Fitting a minibinder to a Pseudomonas nuclear transport factor 2 family protein

The surface covered by this binder combines helices, strands and loops, with acidic side chains, small hydrophobic patches and exposed backbone. It belongs to a nuclear transport factor 2 family protein from Pseudomonas. All structures and binding outcomes here are computed predictions, not measurements.

Target sequence: MQQDKEQACEQLIRSLENQRFQAVIDGDFDQFEALAHPELAYVHSSGTVDTLSSYLKKCSSGWYVYKSIDHPVDEIRVYGESVLVIGEMNAEMIINGEARSMRNKSLAVWVKLDEHWKLAAYQATPIKA

Starting binder, 78 residues: MTAYERLRKVIKRLERFEEFIKGLKERLSDIIDKGLSIEKAKVIIEAIIYRAERVVKQKEKTPEDLKSIIKQMERGDN

The binder meets the target with two helices. Each round alters the best design so far and is judged against it.

What does A to G at position 47 do? Prediction: it is expected to help, and is kept. Alanine on the binder's second helix rests against target I94, whereas glycine only grazes target V65 and I94. Binder R51 gains contact with target G62, so removing the methyl group may let the helix settle closer.

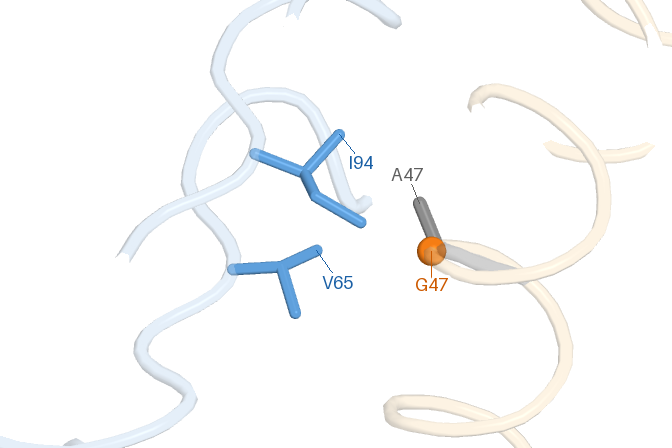
A to G at position 47 near target V65 and I94, with the old side chain gray, the new one orange and target residues blue. The close-ups each come from a single predicted structure, whose polar contacts are dashed; the discussion ignores those that don't recur across predictions.

How about R to G at position 51? Prediction: this is expected to hurt badly. The second-helix arginine touches target F29, S60 and G62 and hydrogen-bonds to the backbone of target C59 and S60. With glycine, the binder cannot be placed reliably, plausibly because those bonds need a polar side chain.

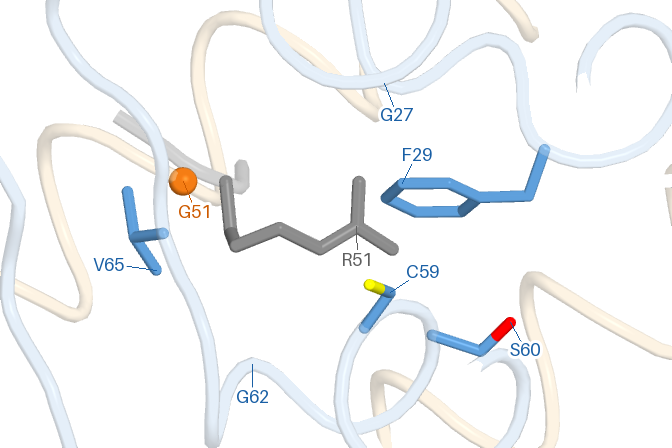
R to G at position 51, near target F29, C59 and S60.

What follows from R to L at position 27 with K to Q at position 40? Prediction: the pair is expected to hurt greatly. Binder R27 hydrogen-bonds to the backbone of target S61, while binder K40 bonds to target G97's backbone and forms a salt bridge with target E98. Without these two positive residues no dependable binding arrangement emerges, though neither substitution can be blamed alone.

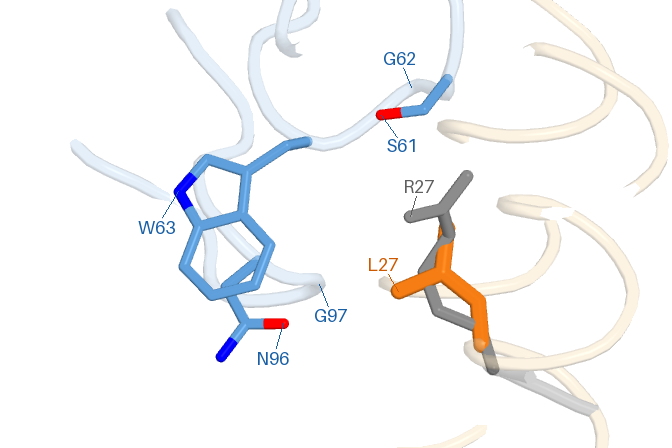
R to L at position 27, near target S61 and G62.

Does E to N at position 19 matter? Prediction: little change is expected, so glutamate stays. It lies against target K57, S60 and S61 from the first helix. Asparagine hydrogen-bonds to the first two, and salt bridges appear elsewhere, but such polar gains may only repay the cost of displacing water.

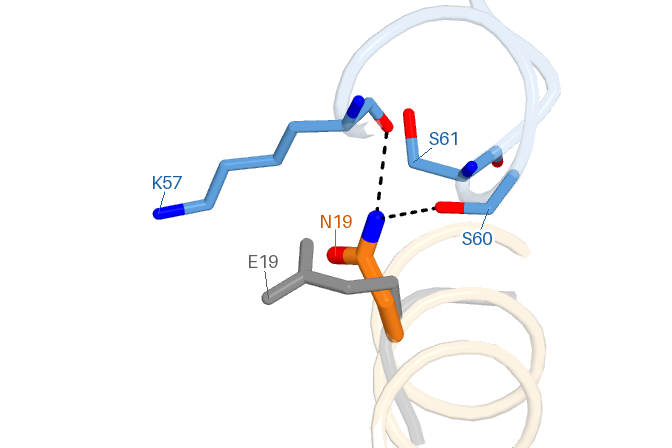
E to N at position 19, near target K57, S60 and S61.

What about R to I at position 54? Prediction: it is expected to hurt. Isoleucine preserves this second-helix position's contact with target D26 but cannot make arginine's hydrogen bond to the backbone of target I25. Binder R51 also loses its bond to target C59, which may add to the cost.

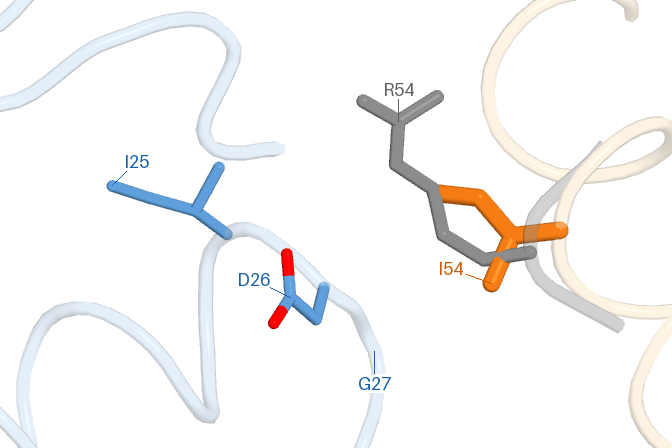
R to I at position 54, near target I25 and D26.

And R to Y at position 54? Prediction: this too is expected to hurt. Tyrosine lies along target D26, G27 and D28 and hydrogen-bonds to the last. Both replacements forfeit the bond to target I25, suggesting that extra contact nearby is a poor trade for it.

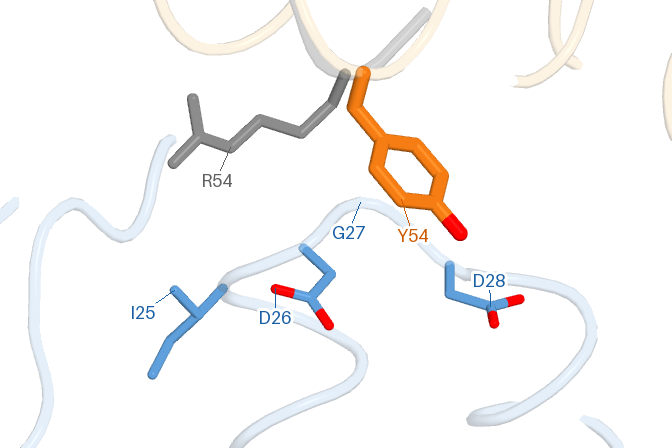
R to Y at position 54, near target I25 through D28.

How does K to I at position 9 fare? Prediction: the substitution is expected to help, and carries forward. Lysine on the first helix has no lasting partner, while isoleucine sits against target D30. Binder R13 gains a salt bridge to that aspartate, so one residue may supply the fit while its neighbor supplies the charge.

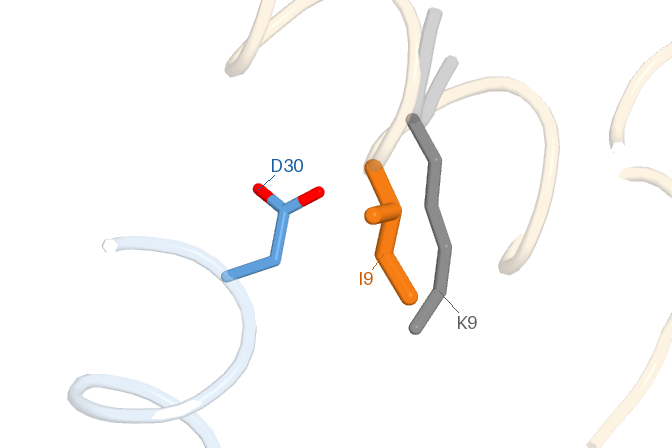
K to I at position 9, near target D30.

What happens with R to Q at position 51? Prediction: it is expected to make little difference, and arginine stays for this round. Glutamine gives up packing against target F29, S60, G62 and V65, yet its amide still bonds to the backbone of target C59 and S60. Those bonds appear to matter more than charge or length.

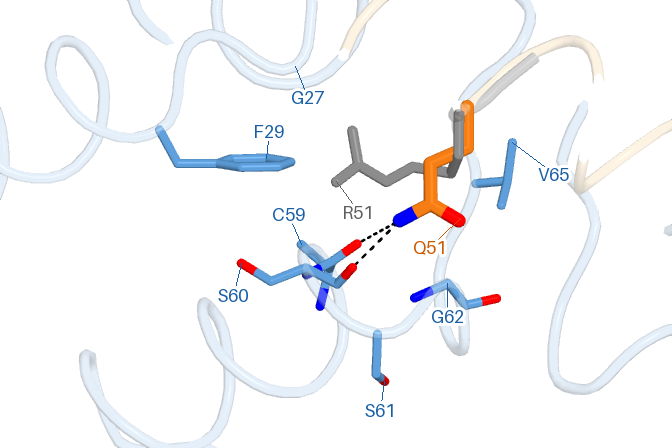
R to Q at position 51, near target F29, C59 and S60.

Where does Q to Y at position 58 lead? Prediction: it is expected to hurt severely. Glutamine on the second helix nestles against target G27 and D28. Tyrosine touches and hydrogen-bonds to target D28, but binder K61 loses its salt bridge there, perhaps because the ring crowds this loop.

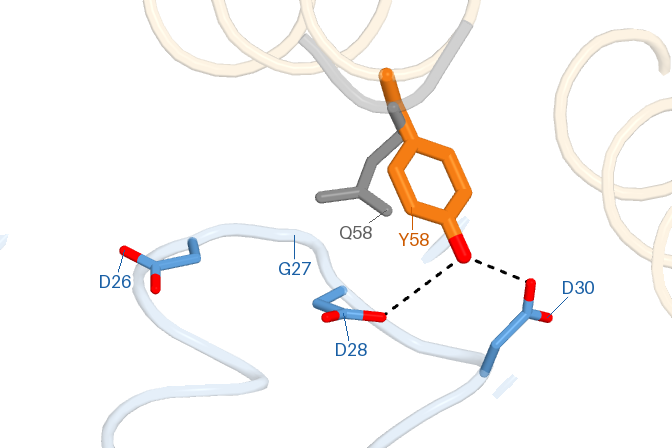
Q to Y at position 58, near target G27 and D28.

What if Y to I at position 50 accompanies R to Q at position 51? Prediction: together they are expected to help, and both are kept. Isoleucine covers target V65 and K67 as tyrosine does, and glutamine retains the backbone bonds. New hydrogen bonds join binder F20 to target S60 and binder R54 to target Y66, hinting that smaller side chains seat the helices better. Since glutamine alone is neutral, the gain probably comes from isoleucine or the combination.

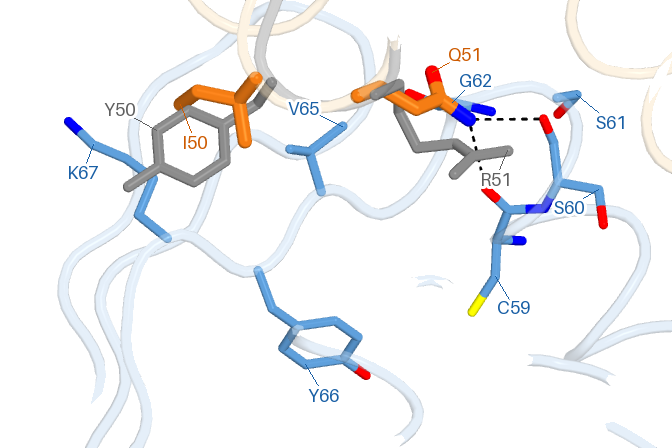
Y to I at position 50 and R to Q at position 51, near target C59, S60, V65 and K67.

Does I to T at position 44 shift anything? Prediction: essentially no change is expected, and isoleucine remains. Its contact from the second helix to target G97 fades with the smaller, polar threonine, so that contact seems to contribute little.

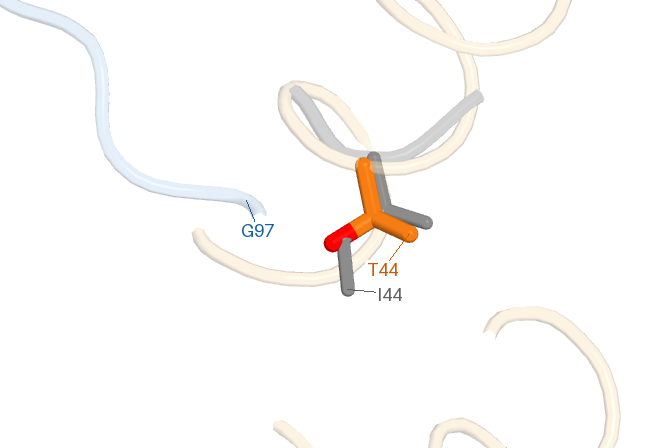
I to T at position 44, near target G97.

What about K to M at position 12 with I to R at position 44? Prediction: the combination is expected to hurt. Arginine still touches target G97, but uncharged methionine on the first helix cannot keep lysine's salt bridge to target E33. That loss is a plausible cause, although the two effects are not separated.

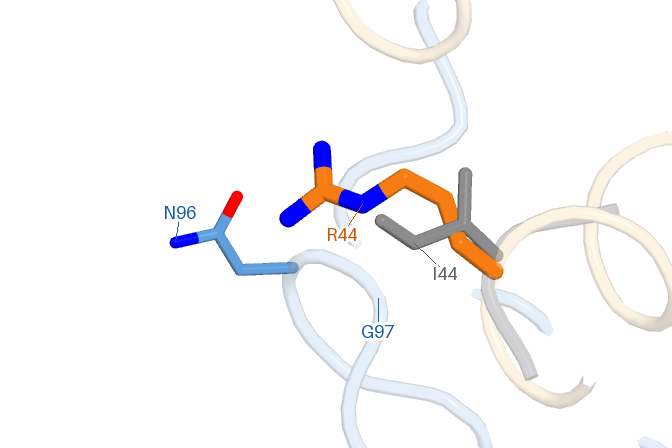
I to R at position 44, near target N96 and G97.

How does F to L at position 20 turn out? Prediction: it is expected to hurt a great deal. The backbone of this first-helix phenylalanine hydrogen-bonds to that of target S60. Leucine only brushes target S60 and S61, and binder Q51 loses its own bond to target S60. The ring may hold the surrounding backbone in place.

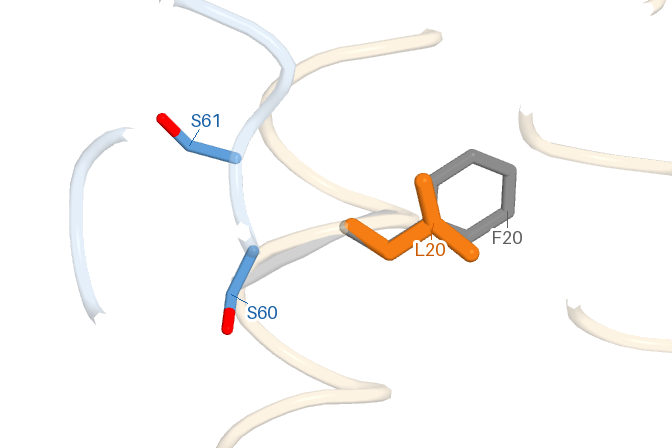
F to L at position 20, near target S60 and S61.

What does L to A at position 24 bring? Prediction: alanine is expected to help, and is adopted. Both residues scarcely reach target S61 from the first helix. Binder E19 gains contact with that serine while binder I44 leaves target G97, suggesting a small repositioning, but the contacts do not clearly explain the gain.

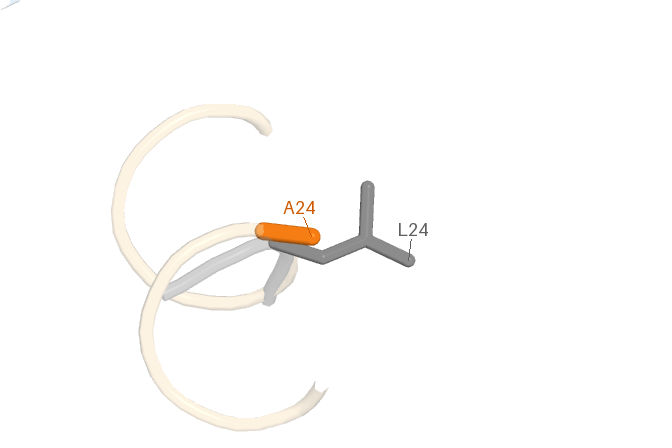
L to A at position 24, with no target residue near enough to draw.

And S to E at position 68? Prediction: the expected effect is neutral, so serine stays. Neither residue engages the target consistently from this far along the second helix, leaving the added charge without a partner there.

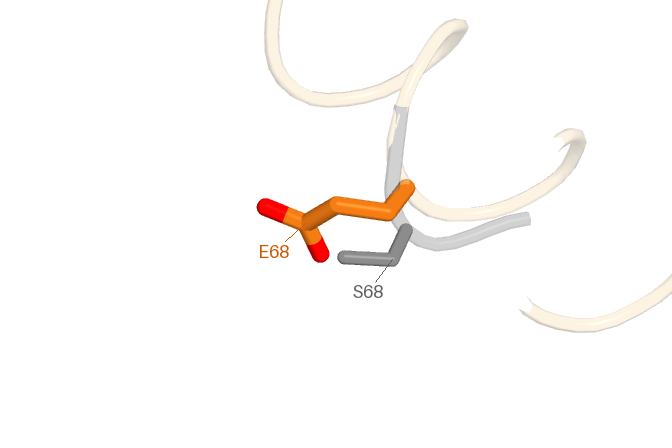
S to E at position 68, with no target residue near enough to draw.

What comes of E to Y at position 46? Prediction: tyrosine is expected to hurt. Glutamate on the second helix pairs with the positive charge of target K67 and leans on target I94. The neutral ring loses the salt bridge and hardly reaches that isoleucine, apparently offering nothing in exchange.

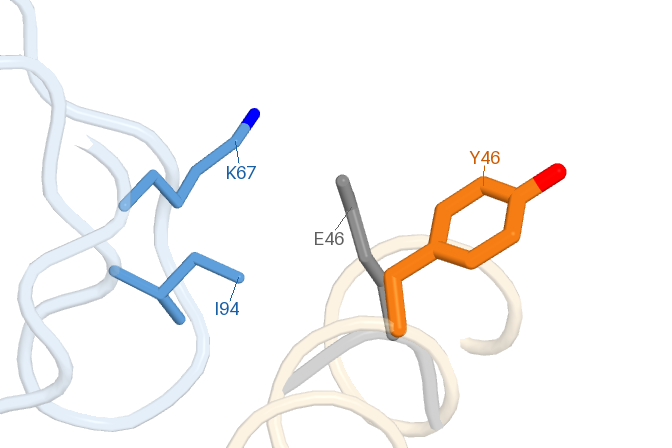
E to Y at position 46, near target K67 and I94.

How do Q to R at position 51 and E to R at position 53 fare together? Prediction: they are expected to hurt. Binder R51 keeps the backbone bonds and regains its wider packing, while position 53 has no stable target contact either way. Elsewhere, binder Q58 loses its bond to target D26. The earlier tie at position 51 casts suspicion on position 53, but that tie comes from a different design.

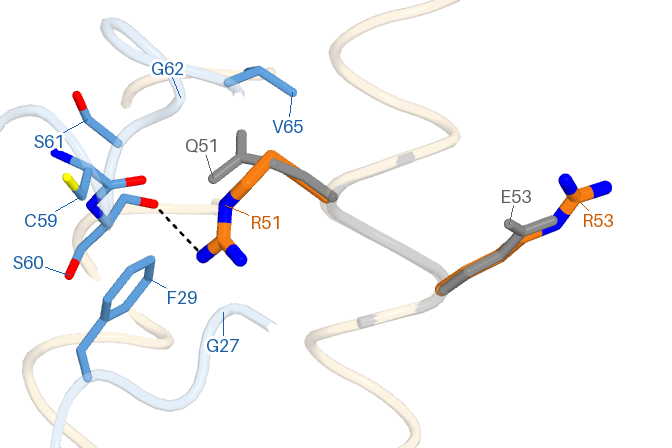
Q to R at position 51 and E to R at position 53, with target F29, C59, S60 and V65.

What about K to A at position 40 with I to P at position 50? Prediction: this pairing is expected to hurt heavily. Alanine drops the salt bridge to target E98, and proline abandons the packing against target V65 and K67. Proline also tends to distort helices, which might explain why distant contacts with target D30 vanish, though either substitution could contribute.

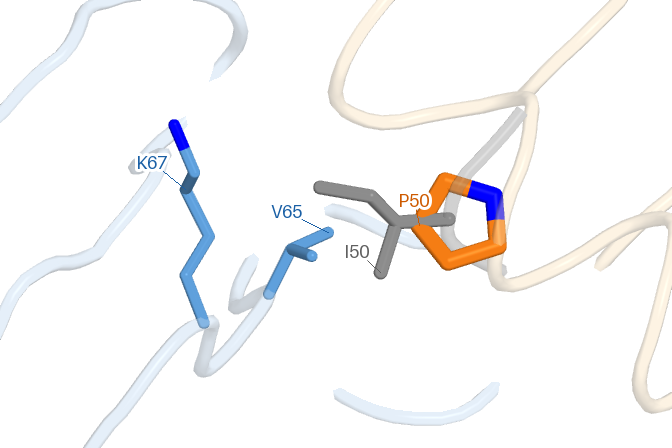
I to P at position 50, near target V65 and K67.

What does Q to R at position 58 do? Prediction: it is expected to hurt sharply. Arginine still touches target G27 and D28 but lacks glutamine's bond to the backbone of target D26. As with tyrosine, the salt bridge from binder K61 to target D28 disappears, suggesting that a larger residue fits poorly even when its charge complements the surface.

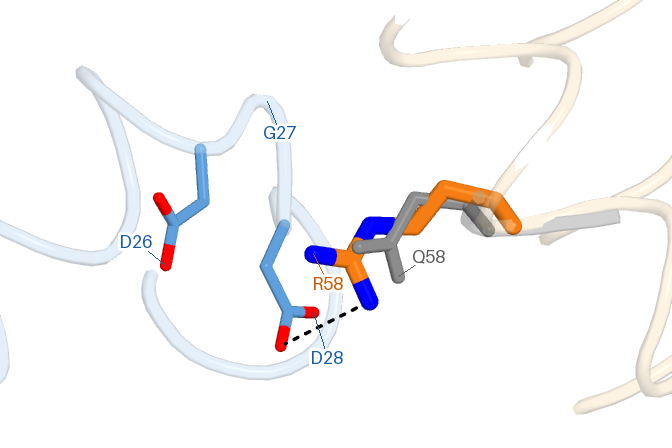
Q to R at position 58, near target D26, G27 and D28.

The best design overall carries I9, A24, G47, I50 and Q51, and is predicted to be far better than the start.

Final sequence: MTAYERLRIVIKRLERFEEFIKGAKERLSDIIDKGLSIEKAKVIIEGIIIQAERVVKQKEKTPEDLKSIIKQMERGDN

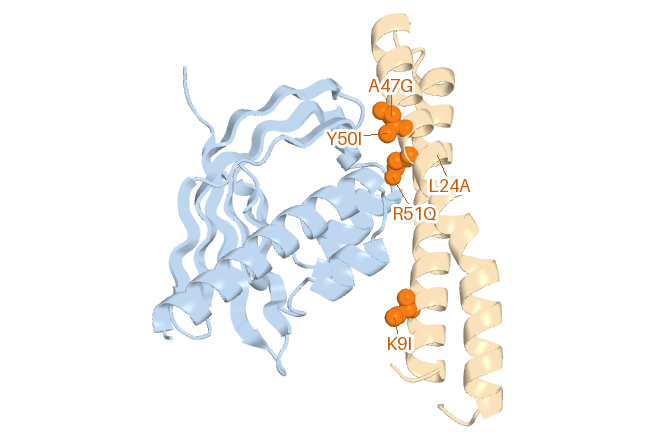
The final complex, with the target pale blue, the binder pale orange and side chains that differ from the start as orange spheres.

The predictions favor a binder that hydrogen-bonds to this target's exposed backbone. That means glutamine or arginine at position 51 for target C59 and S60, arginine at 54 for target I25, glutamine at 58 for target D26, and phenylalanine at 20, whose backbone meets target S60. Binder R27 adds a bond to target S61. Matching charges surround these bonds: binder K12, R13 and R16 face target D30 and E33, binder K40 and K61 meet target E98 and D28, and binder E46 meets target K67, although most of these pairs are not tested singly.

The models also favor isoleucine at positions 9 and 50, the latter alongside Q51, and small residues at 24 and 47. They argue against bulkier residues at 58, glycine at 51, leucine at 20, probably proline within the second helix, and trading the polar contacts at 46 or 54 for hydrophobic bulk.